Mutations in a minibinder designed against a UspA domain-containing protein

The target was a UspA domain-containing protein from asterids, or possibly one domain of it. Its site comprised a β-strand, the loops at either end and neighbouring helices. The binder had 75 residues.

Target sequence: MSATPAKILIGISLDAEDSAELLSWAIRNVAHPNDTIVALHVLVTEGMNKPGARRKEETKEWKSIAKYQTQIRKAKAFVISVMADFANTCQSNQVKLEARVGFSSGVGRGLIEEARGMSAEFLLISSSRKRSNR

Starting binder sequence: SFTAEDLAELLGLSGAEKEEEKGENYDRTRYTKPTEINGIKYELVVDIIYDKKEDFWIIRQRHTEIDEEELEEEN

Here is the predicted structure of the unmutated complex.
Amino acid sequence: MSATPAKILIGISLDAEDSAELLSWAIRNVAHPNDTIVALHVLVTEGMNKPGARRKEETKEWKSIAKYQTQIRKAKAFVISVMADFANTCQSNQVKLEARVGFSSGVGRGLIEEARGMSAEFLLISSSRKRSNR
Amino acid sequence: SFTAEDLAELLGLSGAEKEEEKGENYDRTRYTKPTEINGIKYELVVDIIYDKKEDFWIIRQRHTEIDEEELEEEN
């Protein structure tokens, strides 16, 4: 078969159960052998949008970088923890599974931009309409 | 929380032809627009689907090659 493997992007929220349900759905319904499922958590960058609040940032760039690196590590560890239950199934089905973290001004924007950049055929996004307590 | 229109705007599909379908388990908003890649004409089809039972969004994007018989160029 000459079909190109598909890329499937899953939006991972901080609700681990919701995120796992999206992963489960993708594995059951759209993933084929040699496809790649990418699990992406978007960190929203609202603290850097105040023009003129600081005159210059040269001496603070390394502090900002370290802060973002810590956020990225924690977010990636979370994404990996959600993915862990699916690793054996994906390996058995020859589906690649990858964790990513991105930054954006909004969760939807970040997910859609990444889906475009990787030419994803599918993007799954958790809804924030929760019926359970929270 | 998102609406289908919010997602369409982020996808750059505002103003594209759209067709809405409400189903028992899914609501689908389908956007279509012509596009061209390396001289080959495609129809870009983007489905924005809300799964009402599982409460999540599914966005599927695909290019469908346009039949040359329908878009013949004489130049």

All structures and effects reported here were computed, not measured. Initially, binder strand 4 paired with the target strand, while binder F2, L10 and L11 lay against the target helix bearing G108 and I112. Each mutant was made from and compared with the running best, at first the starting binder. Residues belong to the binder unless assigned to the target.

The first mutant combined F56Y and I59W in strand 4. F56 had rested against target L22, W25 and L124, and I59 against target L123. Predicted binding suffered greatly. No reliable bound arrangement emerged, perhaps because these nonpolar surfaces could not accommodate an added hydroxyl or a bulky indole.

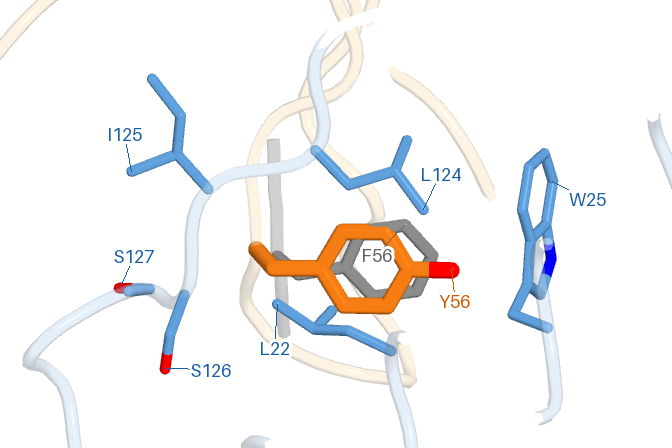
F56Y overlaid on the earlier pose near target L22, W25 and L124, with the old side chain gray, the new one orange and target residues blue. The close-ups each come from a single predicted structure, whose polar contacts are dashed; only those that persist from model to model count as bonds in the text.

S1L, L11I and F56M altered a backbone hydrogen-bond partner of target S128, a helix 1 contact with target I112 and the ring beside target W25, respectively. With these mutations, predicted binding went down. I11 and M56 kept their partners, while L1 only grazed target S128. The lost bond or poorer side-chain fit may have outweighed new contacts by E54 and D55.

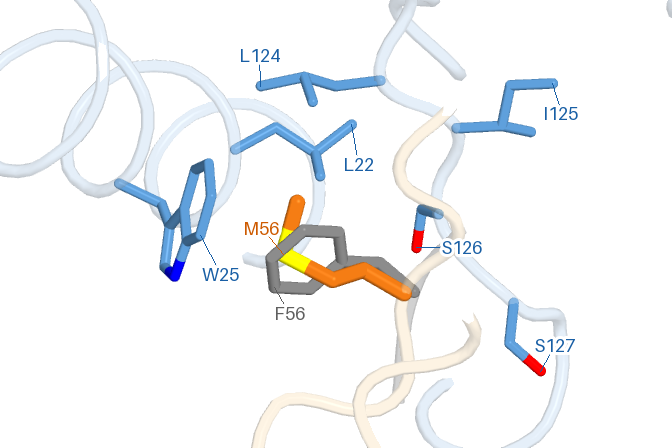
F56M beside target L22, W25 and L124.

Y50F and D55L both lay near target S127, which Y50 in strand 3 had brushed and D55 in strand 4 had hydrogen-bonded. The computed outcome was positive for binding, and this mutant became the running best. F50 packed against target S127 and L55 paired with its backbone, although S1 lost its bond to target S128. Less polar side chains may have helped extend the strand pairing.

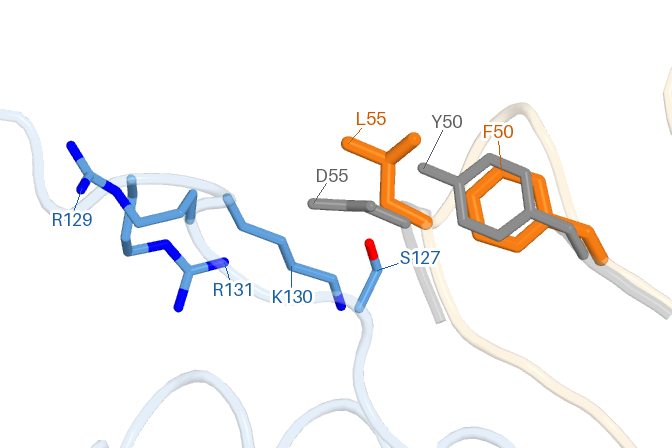
D55L and Y50F beside target S127, R129 and K130.

Y26R, F56W and I59E replaced a strand 2 residue skimming target W25 and the side chains meeting target L124 and L123. Engineered into the running best, they greatly loosened modelled binding. The binder could not be placed reliably, plausibly because of crowding at position 56 or a carboxylate facing target L123.

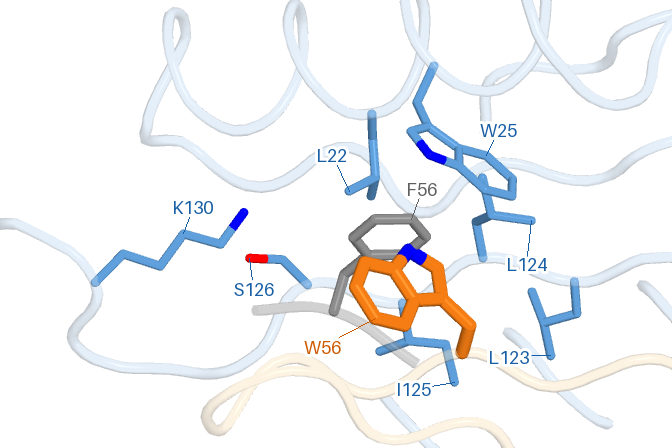
F56W overlaid on the earlier pose near target L22, W25 and L124.

L55K changed the backbone partner of target S127, and R60A replaced a strand 4 arginine salt-bridged to target E121. The pair appeared strongly unfavorable to predicted binding. K55 kept the backbone bond and A60 still touched target F122, but the salt bridge was gone. That loss, or a lysine near the target's basic loop, could explain the decline.

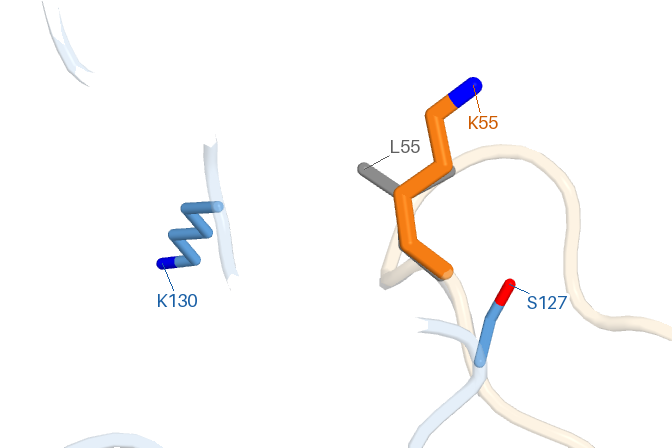
L55K beside target S127 and K130.

F2T, E54A and W57F came next. In the N-terminal loop, F2 had covered target G108 and I125; E54 had no stable partner, and W57 had paired with target I125. Modelled binding fell sharply. F57 retained the pairing and A54 remained free, but T2 merely brushed target S127, suggesting that lost aromatic packing contributed.

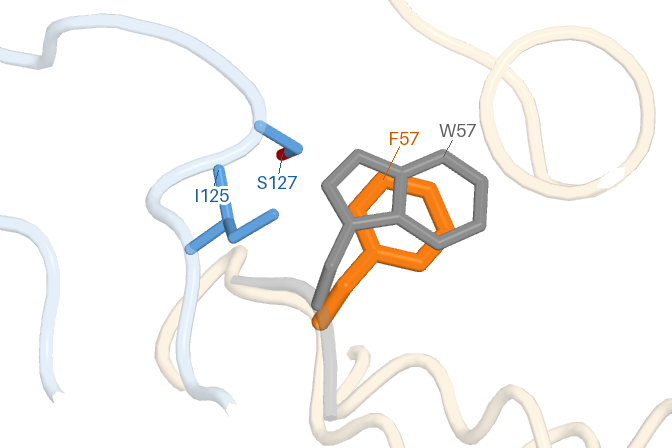
W57F beside target I125 and S127.

Y26D and E54R changed a marginal contact with target W25 and an unengaged loop residue. Predicted binding stayed about level, and neither was kept. D26 had no lasting contact, while R54 lay on target W25 near target R28. Charge repulsion and the separation of F56 from target L124 may have offset the new packing.

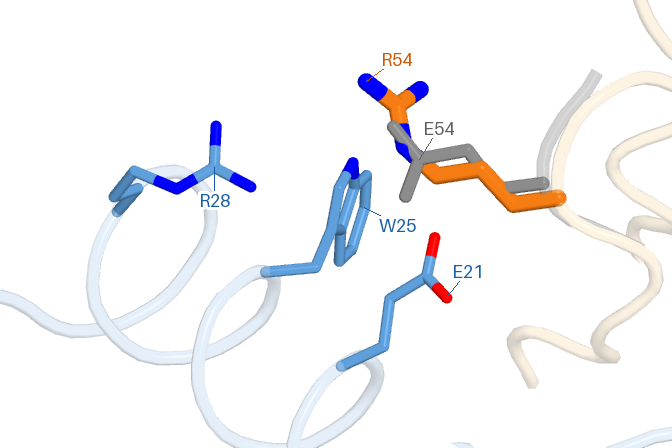
E54R beside target E21, W25 and R28.

L55F and R60D altered the partners of target S127 and E121. Against the running best, the computed outcome was strongly negative. No dependable complex formed in the model, possibly because aspartate turned attraction to target E121 into repulsion, though F55 may also have contributed.

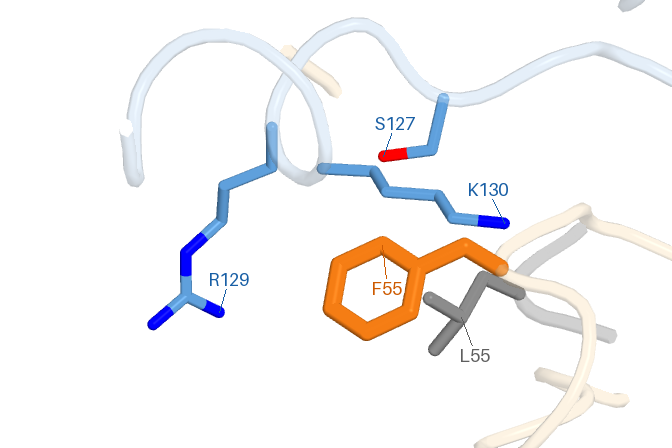
L55F beside target S127, R129 and K130.

Y26T, F56G and I59L replaced two rings near target W25 and the isoleucine on target L123. Together they severely weakened predicted binding, leaving the binder's position uncertain. Glycine offers no side chain for packing and favors strands poorly, a plausible but unisolated cause.

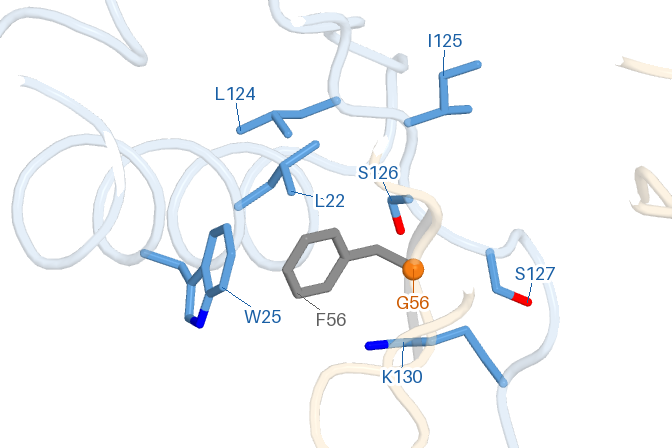
F56G beside target L22, W25 and L124.

F2Y, D51N and Q61I changed the ring on target G108 and I125, a strand 3 residue grazing target W25 and the backbone partner of target E121. They seemed favorable to predicted binding, and all three entered the running best. Y2 stayed against target G108 and gained a hydrogen bond to its backbone, while N51 and I61 kept the earlier contacts. The new bond or isoleucine's preference for strands may have helped.

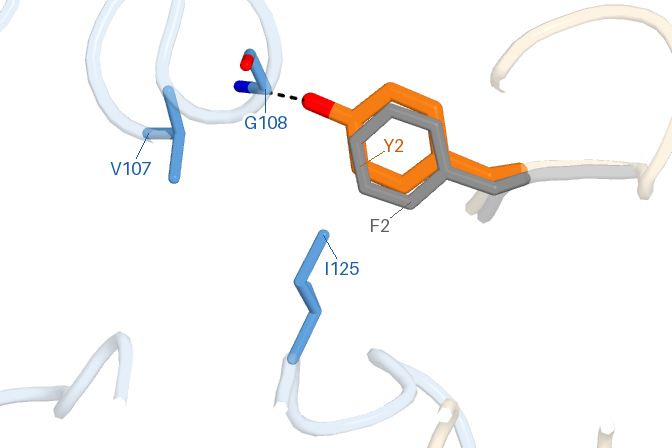
F2Y beside target V107, G108 and I125.

F56L, W57Y and R60H altered strand 4 contacts with target W25, I125 and E121, respectively. The set looked binding-neutral in the model and was not retained. L56 covered the same nonpolar patch, Y57 kept its backbone pairing, and H60 hydrogen-bonded to target E121, perhaps substituting for the salt bridge.

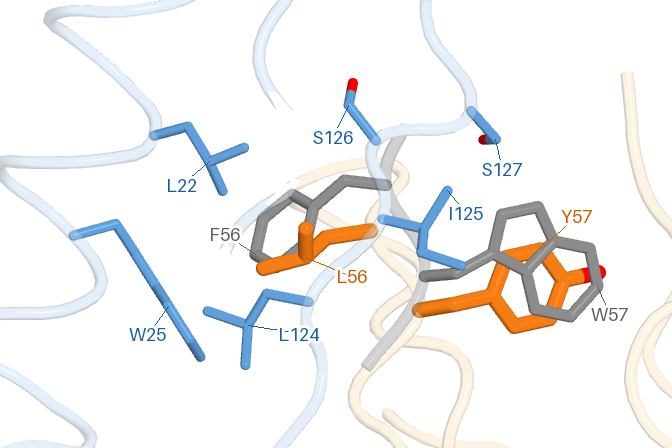
F56L and W57Y beside target L22, W25, L124 and I125.

F56L and I58V shrank two side chains on target W25 and L124, while R60W replaced the arginine facing target E121. Predicted binding hardly moved, and the running best stood. Of its former partners, position 56 kept only target W25, but V58 kept both and W60 hydrogen-bonded to target E121. Packing by W60 on target E121 and F122 may have compensated.

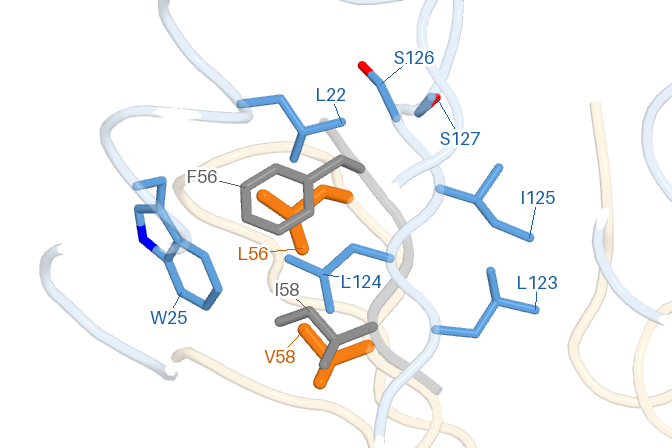
F56L and I58V beside target L22, W25 and L124.

Y2M, I59Y and R60Y changed the partners of target G108, L123 and E121. The computed effect on binding was heavily negative. Without a credible pose, contacts could not explain it, although a ring at position 59 may have been too bulky.

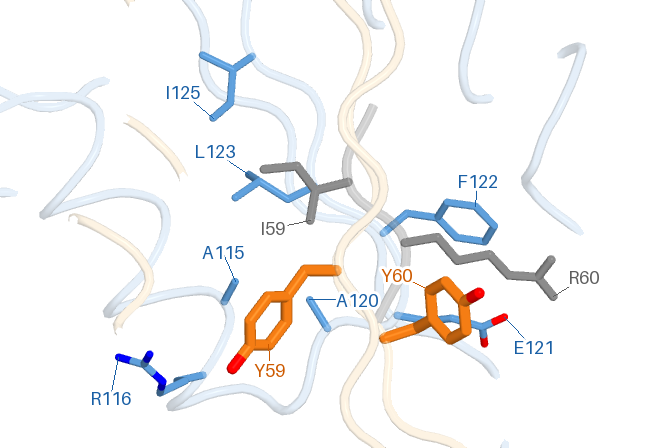
I59Y and R60Y overlaid on the earlier pose near target E121, F122 and L123.

L7K and L11Y in helix 1 accompanied L55F. L7 had skimmed target I112 and I125, L11 had met target I112 and R116, and L55 by now also rested on target K130. The mutations markedly loosened modelled binding. K7 and Y11 both contacted target I112, but F55 lost target K130 and L10 lost target G108. Charge and bulk may have unsettled the nonpolar helix contact.

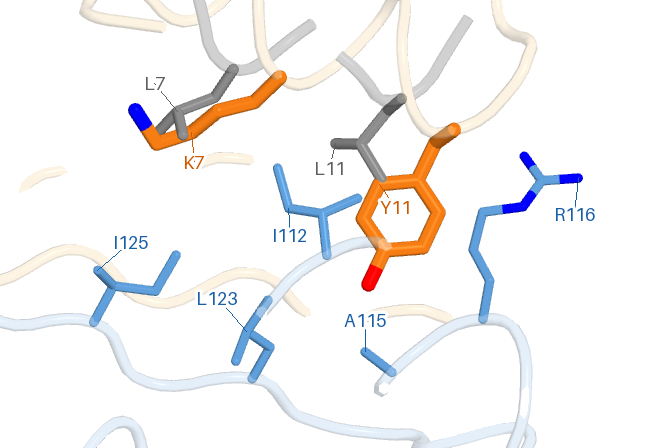
L11Y and L7K beside target I112, A115 and R116.

I59V and R60L shortened the side chains facing target L123 and E121. They appeared highly unfavorable to predicted binding. V59 kept its contacts, but L60 touched only target F122, and I58 left target L124. Losing the polar link to target E121 probably mattered, though valine may also have fitted less snugly.

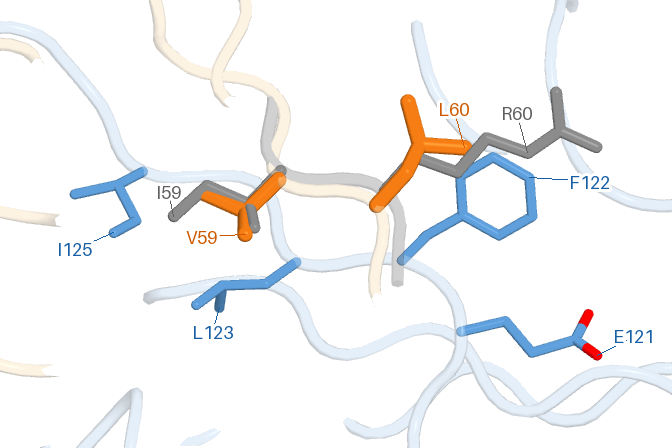
I59V and R60L beside target E121, F122 and L123.

Y2R, E54V and I59V changed residues then hydrogen-bonded to target G108, K130 and L123, respectively. Predicted binding dropped steeply. R2 scarcely reached target G108, V54 met target W25 and V59 kept its contacts, while L10, L55 and F56 each lost packing. The scattered losses suggested a generally looser fit.

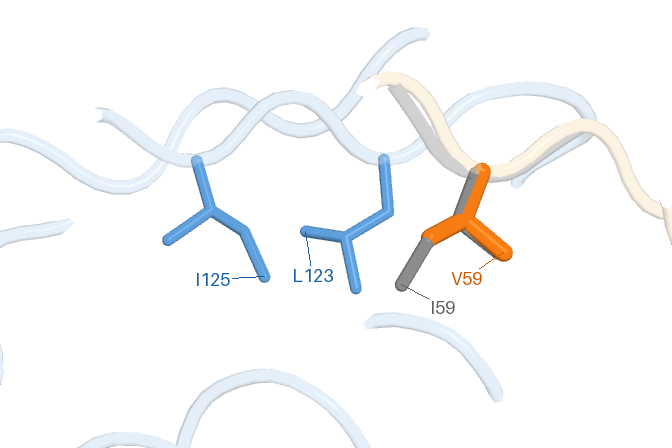
I59V beside target L123 and I125.

Y2Q, L55F and I59Q replaced side chains lying on target G108, K130 and L123. With these mutations, expected binding went far down. No trustworthy arrangement was found, perhaps because polar glutamines were poor substitutes at two packing positions.

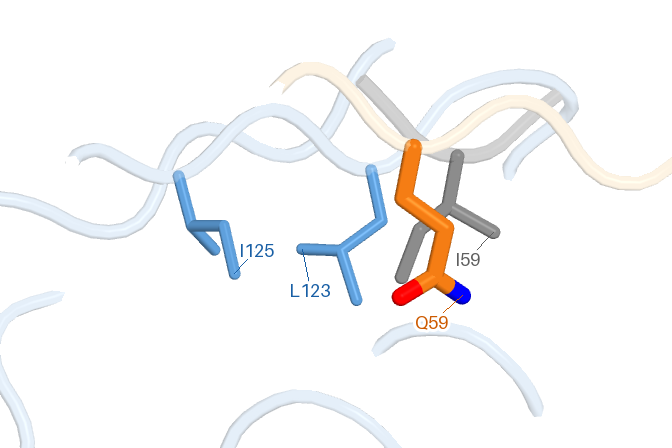
I59Q beside target L123 and I125.

The overall best carried F2Y, Y50F, D51N, D55L and Q61I. It was predicted to bind better than the starting design, with a confidently modelled interface.

Final binder sequence: SYTAEDLAELLGLSGAEKEEEKGENYDRTRYTKPTEINGIKYELVVDIIFNKKELFWIIRIRHTEIDEEELEEEN

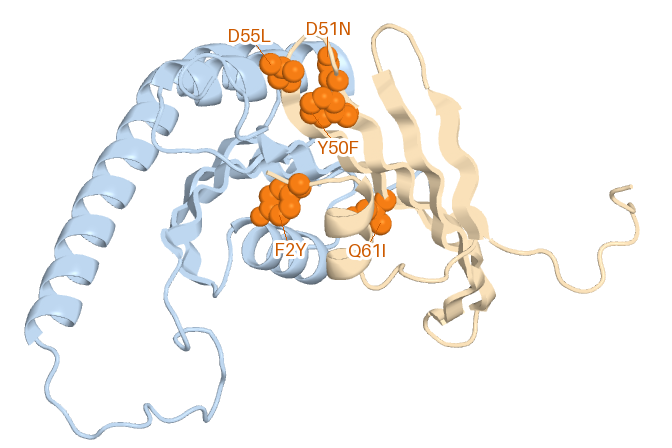
The whole final complex, with the target pale blue, the binder pale orange and side chains differing from the start as orange spheres.

The predictions favored a binder strand whose positions 55, 57, 59 and 61 paired with the backbones of target S127, I125, L123 and E121. Because mutations always came in groups, individual preferences remained inferences. Isoleucine was favored at 59, where every replacement, even valine or leucine, accompanied a large decline. The patch of target L22, W25 and L124 accepted phenylalanine or leucine at 56 and isoleucine or valine at 58. Position 60 appeared to need a hydrogen-bond donor reaching target E121, supplied by arginine, histidine or tryptophan. Around this core, the predictions favored tyrosine at 2, leucines at 10 and 11, phenylalanine at 50, leucine at 55, tryptophan or tyrosine at 57 and isoleucine at 61. They argued against nonaromatic residues at 2, added charge or bulk against target I112, lysine or phenylalanine at 55, glycine or larger rings at 56, and aliphatic or acidic side chains at 60.